# Minibinder design against PncC

The target is nicotinamide-nucleotide amidohydrolase PncC.

Target sequence: MSNLFHDNNYTVGELTKKLASKLTDLGLRLTTAESCTGGKLSVALCAEENTAEFYDVGLVVFSDEAKTRILGVRPETLARYTAVSEQTVTEMAASIRDIAQADISIAISGYAGPEGGDDGTAAGTVCFAWNIRGETKTRTVLFSGDCQDVVEKAVHFSLAELLAALSDGHNG

Starting binder: MLRDGEPDVEVLRMRIEVDGEVVRATLEVIGPGTYRLRVQVAEHEVDVEVDDPALLPVVLRVETRRLVRLRRAELEEADAR

Predicted starting complex, target first:
């Protein structure tokens, strides 16, 4: 089981470089669906010279309506669990993976701040899903700091956890 | 920390009752300055990882309220059927 701060202290750029190498060596394609991170995950991935070899689609969907209309998130999921939930990011990840015809997806939905959710969910709360060839893993993290800190930490976490998952399950 | 397999250390376990529902929570240390709070009400469960222990009380309060609300809504739907 991975931790928020395991023994990996790489920068975002180091993480994307390692992921790009791993994904291209394995012939795997990645896609992303972002909300609170506003495209910063996609920007980080696009900094790699060989981005087109492993990544060609990323979506940013802010509103509940966009999540339903574009990514097919069920209105019942949003009504019951809200947009910031493991259930919602699971559906986002499955949908974007199918739309992009990718092997792997990352979905991110959270409250970067300054406001949290209407249900009292604290600002800084971010939900993640990684769908790897149809198997989904989710995490919920409350990051400390201001809005910018939360976004930066969320991008870092999403990449670090994917790299760890590919290193553990695939190298075995 | 994924591949190092270091065991998570449970440091707190609690059980309380809120609005007629039993709420169970456990707190684990999962790394330097990093904690996992697990909250469970009936079959609803959430794990929230936190990078600042000062945030733990608010997470407990919020997630307790959320899960109790989910449980009560579930029971009301079952009665309406």
């Amino acid at each position: 089981m991975s931790n928020l701060f395991h023994d990996n202290n790489y920068t975002v750029g180091e993480l994307t470089k390692k992921l790009a190498s791993k994904l291209t060596d394995l012939g795997l394609r990645l896609t992303t669906a972002e909300s609170c991170t506003g495209g910063k995950l996609s920007v980080a991935l696009c900094a790699e010279e060989n981005t087109a070899e492993f990544y060609d689609v990323g979506l940013v969907v802010f509103s509940d309506e966009a999540k339903t209309r574009i990514l097919g998130v069920r209105p019942e999921t949003l009504a019951r669990y809200t947009a910031v939930s493991e259930q919602t990011v699971t559906e986002m990840a499955a949908s974007i993976r199918d739309i992009a015809q990718a092997d792997i997806s990352i979905a991110i939905s959270g409250y970067a701040g300054p406001e949290g959710g209407d249900d009292g969910t604290a600002a800084g709360t971010v939900c993640f899903a990684w769908n790897i060839r149809g198997e989904t893993k989710t995490r919920t993290v409350l990051f400390s700091g201001d809005c910018q800190d939360v976004v930066e930490k969320a991008v870092h976490f999403s990449l670090a956890e994917l790299l760890a998952a590919l290193s553990d399950g695939h190298n075995g | 920390m994924l591949r190092d397999g270091e065991p998570d250390v449970e440091v707190l376990r609690m059980r309380i009752e809120v609005d007629g529902e039993v709420v169970r929570a456990t707190l684990e240390v999962i790394g330097p300055g990093t904690y996992r709070l697990r909250v469970q009400v009936a079959e609803h469960e959430v794990d929230v990882e936190v990078d600042d222990p000062a945030l733990l009380p608010v997470v407990l309060r919020v997630e307790t309220r959320r899960l109790v609300r989910l449980r009560r809504a579930e029971l009301e739907e079952a009665d309406a059927r």

All structures and binding changes here are a computational model's predictions, not measurements.

## The binder's N-terminus, sheet and helix

The first variant changes methionine 1 to glycine, leucine 2 to phenylalanine, arginine 36 to glutamine and glutamate 77 to glycine. Met1 and Leu2 have no steady contacts, Arg36 sits near the target's like-charged Arg139, and Glu77 forms a salt bridge with its Arg80. The variant is far less likely to bind, by the model, which cannot place it reliably. Glycine may cost both the salt bridge and helix stability, but no substitution is isolated.

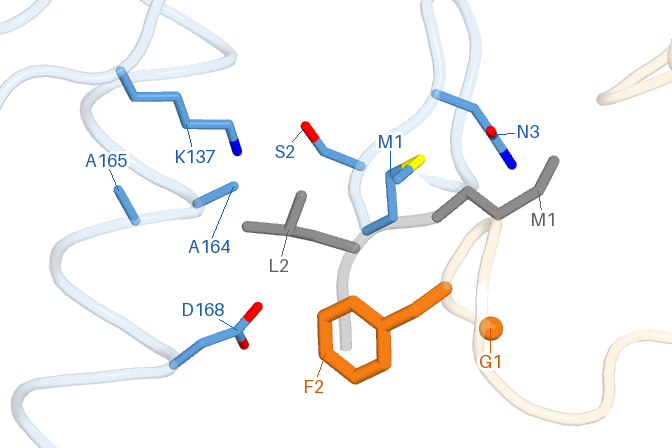
Leucine 2 to phenylalanine and methionine 1 to glycine, overlaid on the earlier pose, with old side chains gray, new ones orange and target residues, including Met1, Ser2 and Asn3, blue. Throughout, dashed lines are the polar contacts of just the one model drawn; the text follows the consensus of the predictions, so the two can differ.

Isoleucine 30 to tyrosine alters a strand residue that grazes the target's Asn3 and Leu4. Predicted binding is essentially unchanged. Tyr30 only brushes the target's first residues, suggesting a peripheral position.

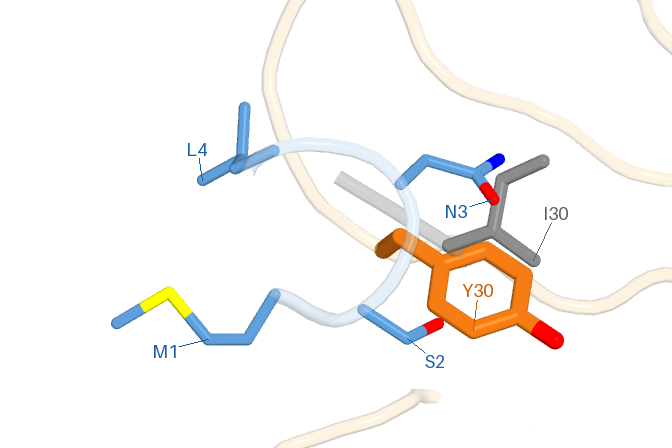
Isoleucine 30 to tyrosine, with target residues Met1 to Leu4.

Methionine 1 to phenylalanine and leucine 2 to asparagine replace residues with no stable hold on the target. The pair is expected to hurt binding. Neither new residue engages the target, so contacts do not explain this.

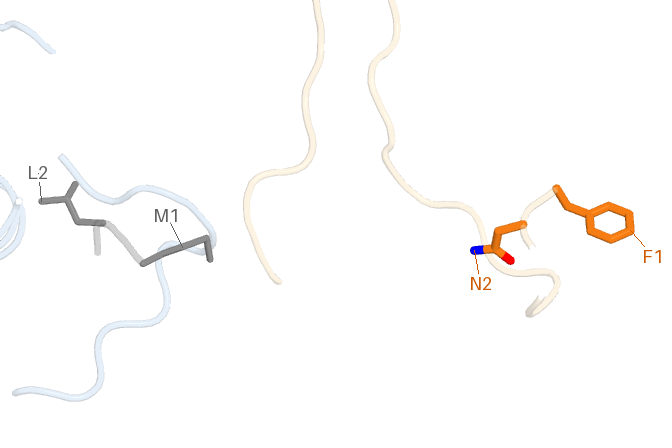
Methionine 1 to phenylalanine and leucine 2 to asparagine, with the old binder overlaid on the new pose and no target residue in range.

In the helix, leucine 55 to tyrosine comes with arginine 69 to glutamine. Leu55 rests on the target's Leu142 and Ser144, while Arg69 skims its Asp119. The model sees little difference in binding. Tyr55 keeps the same partners, so a ring apparently fits, though Gln69 has no lasting contact and the binder's Val59 leaves target Leu142.

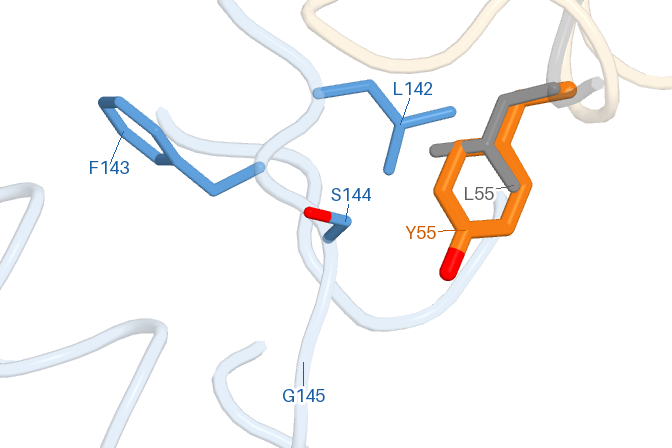
Leucine 55 to tyrosine, with target residues Leu142 to Gly145.

## The strand pairing and the helix face

The next variant changes arginine 3 to asparagine, glutamate 49 to lysine, aspartate 51 to glutamate and glutamate 77 to aspartate. Arg3 is free of the target, while the acids form salt bridges with its Arg139, Lys153 and Arg80, respectively. Glu49 also lies against target Val141 and pairs its backbone with Thr140 and Leu142; Asp51 contacts target Phe143 and hydrogen-bonds to Ser144.

The set is predicted to impair binding severely, and no dependable pose emerges. Repulsion between Lys49 and the target's Arg139 is plausible, though the other substitutions may contribute.

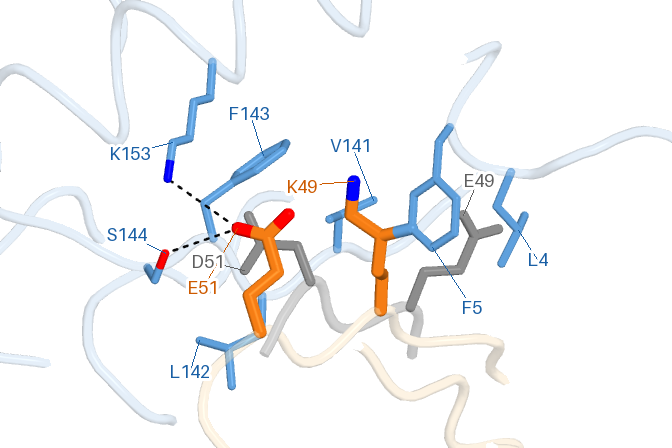
Glutamate 49 to lysine and aspartate 51 to glutamate, with target residues including Val141 to Ser144 and Lys153.

Valine 62 to alanine trims a helix residue pressed against the target's Gly120. This is predicted to improve binding greatly, and the variant becomes the reference for further substitutions. Ala62 lightly touches the target's Gly120, Thr121 and Ala122, and the binder's Val48 gains packing against target Val141. Branched valine probably crowds this loop, whereas a methyl group lets the binder settle.

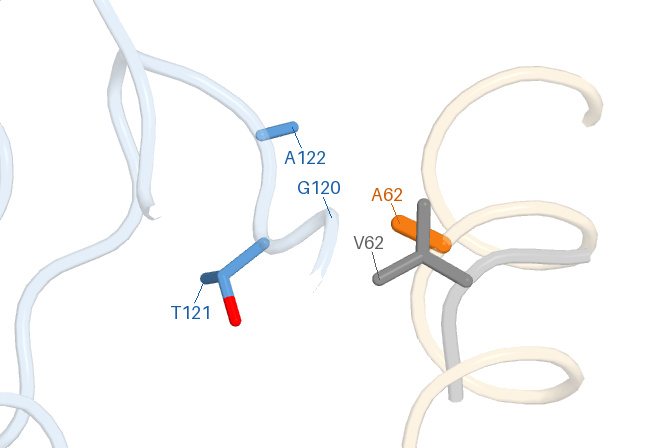
Valine 62 to alanine, with the target's Gly120, Thr121 and Ala122.

Aspartate 52 to histidine is paired with leucine 70 to tyrosine. Asp52 lies against the target's Ser144, and Leu70 against its Arg80 and Tyr81. By the model, this variant is less likely to bind. The pose moves, His52 hardly reaches Ser144, and Tyr70 packs and hydrogen-bonds with Tyr81 but loses Arg80. The binder's Arg69 gains a hydrogen bond to the backbone of target Asp119, yet the new bonds apparently do not repay the lost fit.

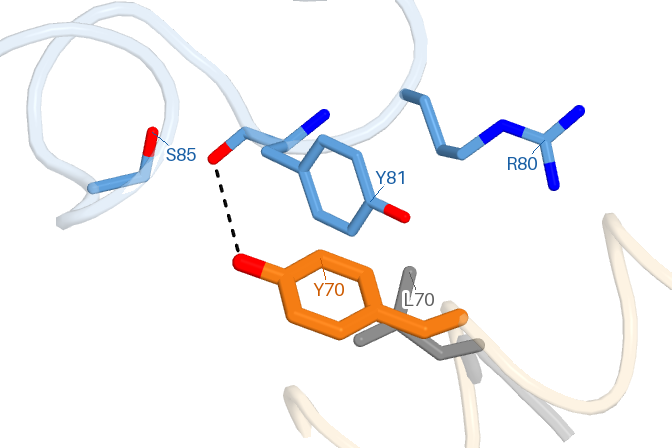
Leucine 70 to tyrosine, with the target's Arg80, Tyr81 and Ser85.

Glutamate 49 to aspartate shortens the strand residue bridging to the target's Arg139, while alanine 73 to leucine enlarges a helix residue without steady contacts. Together they are expected to help, and both enter the reference. Asp49 keeps the backbone pairing but loses the salt bridge and the packing on target Val141. Leu73 brushes the target's Arg80, and the binder's Arg36 nears target Arg139 again. These contacts do not explain the gain.

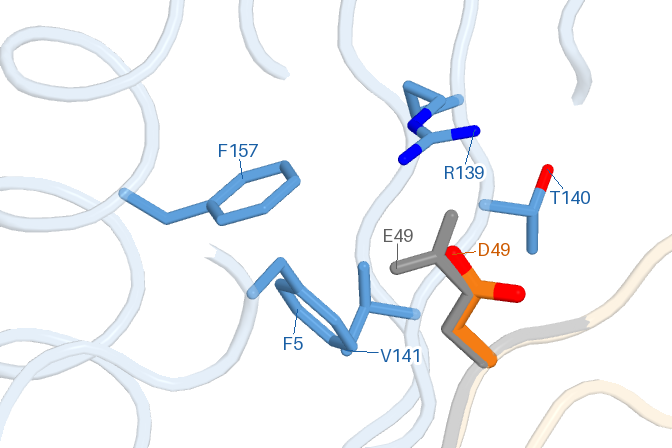
Glutamate 49 to aspartate, with target residues including Phe5, Arg139, Thr140 and Val141.

## Around target Phe5 and Asp119

Threonine 34 to lysine accompanies arginine 69 to glutamate. Thr34 leans on the target's Phe5, and Arg69 now has no steady partner. The model rates binding as much less likely. Lys34 still meets Phe5, but the pose shifts and the binder's Arg66 loses its bonds to target Tyr81, Val84 and Asp119. Although Glu69 makes no contact, its charge may be unwelcome near Asp119; lysine could also be responsible.

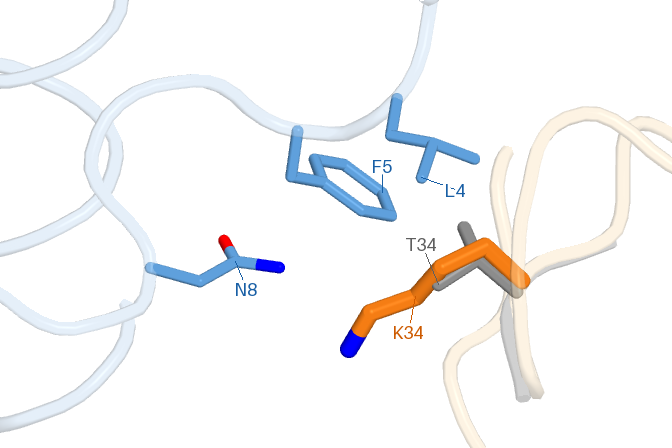
Threonine 34 to lysine, with the target's Leu4, Phe5 and Asn8.

Another variant takes threonine 26 to isoleucine, away from the interface, and threonine 34 to glutamine, against the target's Phe5. No real change in binding is predicted. Ile26 stays clear and Gln34 preserves the packing, suggesting some latitude at 34.

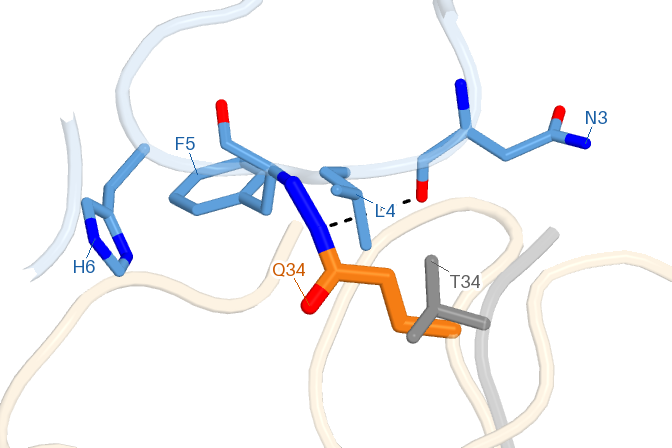
Threonine 34 to glutamine, with target residues Asn3 to His6.

Leucine 2 to aspartate and glycine 33 to leucine alter loop residues lacking steady target contacts. Expected binding stays level. Neither replacement finds a partner, which may explain why.

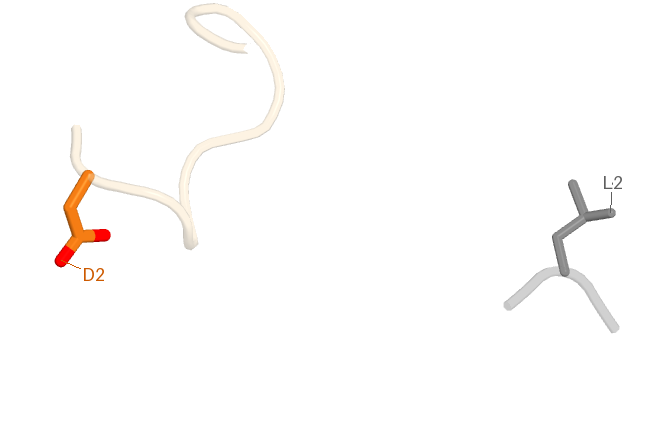
Leucine 2 to aspartate, with the old binder overlaid on the new pose and no target residue nearby.

Valine 58 to isoleucine changes a residue grazing the target's Ala122 and Leu142, alongside arginine 69 to tyrosine at an unengaged position. The combination is predicted to impair binding. Ile58 brushes only Ala122, Tyr69 just reaches the target's Arg80, and the binder's Arg66 loses its hydrogen bond to target Val84. The new shapes may seat the helix less well.

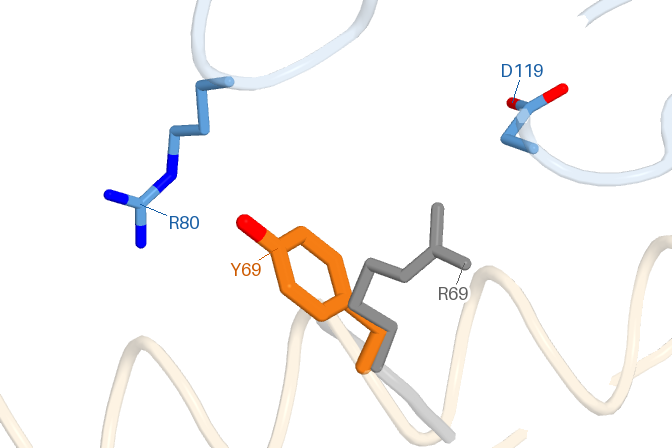
Arginine 69 to tyrosine, with the target's Arg80 and Asp119.

## The target's Thr140 strand and Arg80 helix

This variant combines threonine 34 to lysine, aspartate 47 to serine, aspartate 49 to glutamate and leucine 70 to threonine. The old residues respectively meet the target's Phe5, skim Glu86 and Thr140, pair with its strand, and cover Arg80 and Tyr81. The changes are expected to hurt. Lys34 adds a hydrogen bond to target Leu4, Ser47 keeps the light contacts, and Glu49 regains the Arg139 salt bridge. Thr70, however, loses contact with the target, which may outweigh those gains.

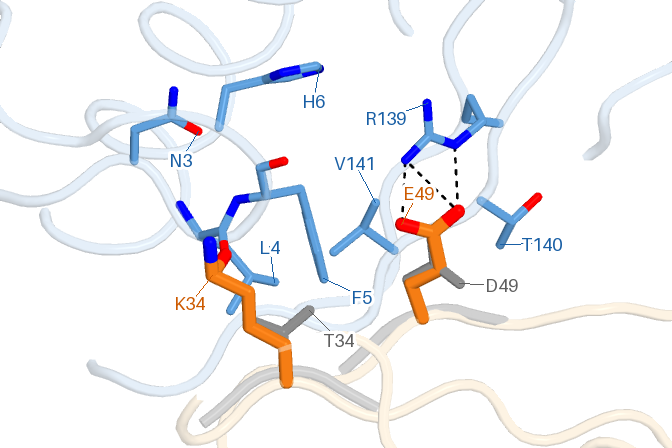
Aspartate 49 to glutamate and threonine 34 to lysine, with target residues including Leu4, Phe5 and Arg139.

Next come threonine 34 to isoleucine, valine 50 to isoleucine, arginine 66 to threonine and glutamate 74 to aspartate. Thr34 rests on the target's Phe5, Val50 brushes its Leu4 and Leu142, and Glu74 its Arg80. Arg66 bonds to target Tyr81, Val84, Asp119 and Thr121.

The variant is about as likely to bind as the reference, by the model. Ile34 keeps Phe5 and Ile50 still brushes Leu142. Thr66 gives up arginine's bonds, while Asp74 forms a salt bridge with Arg80 that may compensate.

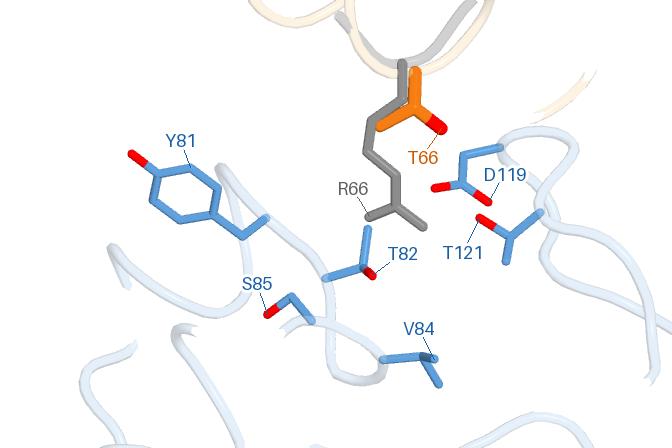
Arginine 66 to threonine, with target residues including Tyr81, Val84, Asp119 and Thr121.

Valine 48 to asparagine replaces a strand residue packed against the target's Thr140. It is predicted to impair binding sharply. Asn48 makes only glancing contact with the target's Thr125 and Thr140. A polar amide probably replaces nonpolar packing poorly, and asparagine also favors strands less than valine does.

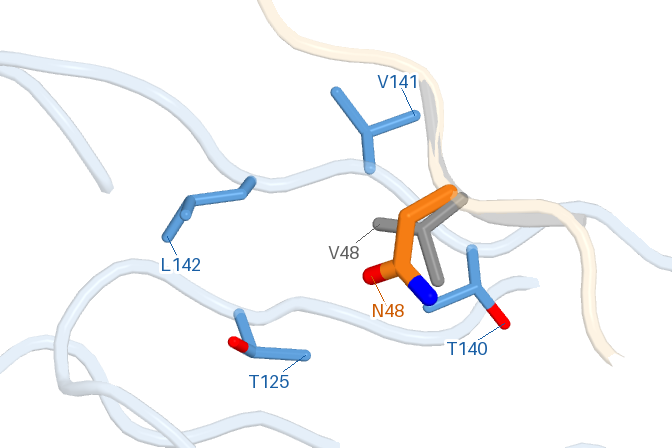
Valine 48 to asparagine, with the target's Thr125, Thr140, Val141 and Leu142.

Leucine 2 to aspartate, threonine 34 to glutamine and aspartate 47 to serine return, joined by valine 59 to leucine. Leu2 is unengaged, Thr34 meets the target's Phe5, Asp47 skims its Glu86 and Thr140, and Val59 sits on its Leu142. The model finds this variant more likely to bind, and it becomes the reference.

Each position keeps its partners. The binder's Ala62 and Arg66 now nestle against target Thr121, though Arg66 loses its bond to Tyr81. Leucine may fit Leu142 better, and serine removes a negative charge near Glu86, but neither effect is isolated.

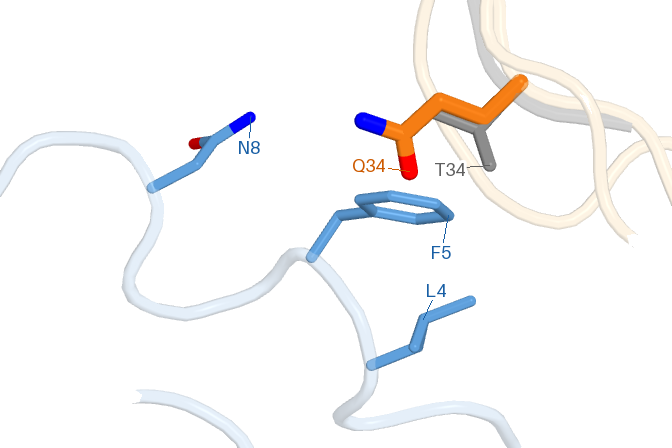
Threonine 34 to glutamine, with the target's Leu4, Phe5 and Asn8.

Leucine 70 to asparagine changes the helix residue covering the target's Arg80 and Tyr81. This is expected to hurt considerably. Asn70 scarcely touches either, although the binder's Arg66 gains packing on target Asp119. As with threonine, a small polar side chain seems unable to cover this patch.

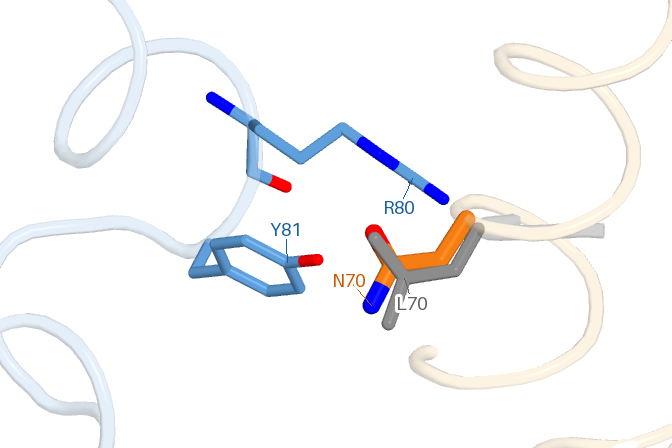
Leucine 70 to asparagine, with the target's Arg80 and Tyr81.

## The assembled interface

The best design carries Asp2, Gln34, Ser47, Asp49, Leu59, Ala62 and Leu73. It is far more likely to bind than the start, by the model, and its interface is confidently predicted.

Final binder: MDRDGEPDVEVLRMRIEVDGEVVRATLEVIGPGQYRLRVQVAEHEVSVDVDDPALLPVLLRAETRRLVRLRRLELEEADAR

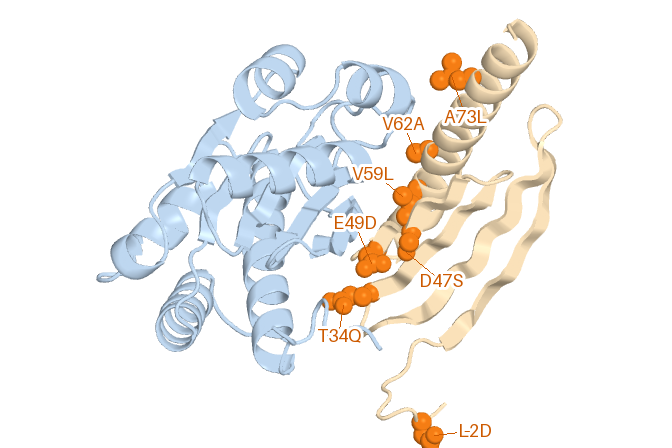
The final complex, with the target pale blue, the binder pale orange and the changed side chains as orange spheres.

The predictions favor a binder strand paired with the target's Thr140 and Leu142, with nonpolar valine at 48. Acids at binder positions 49 and 51 complement target Arg139 and Lys153; Asp49 has its salt bridge again in the final model. Glu77 similarly meets target Arg80, though none of these acids is tested alone.

On the binder's helix, the favored pattern is hydrophobic residues at 55 and 59 over target Leu142, small alanine at 62 against the Gly120–Ala122 loop, and leucine at 70 on Arg80 and Tyr81. Arg66 supplies hydrogen bonds but appears replaceable alongside other changes.

The clearest things to avoid are asparagine at binder positions 48 or 70 and valine's bulk at 62. Lysine at 34 or 49 and glutamate at 69 are suspect, but appear only in combinations. Extra hydrogen bonds do not rescue the variants that give up packing at 70.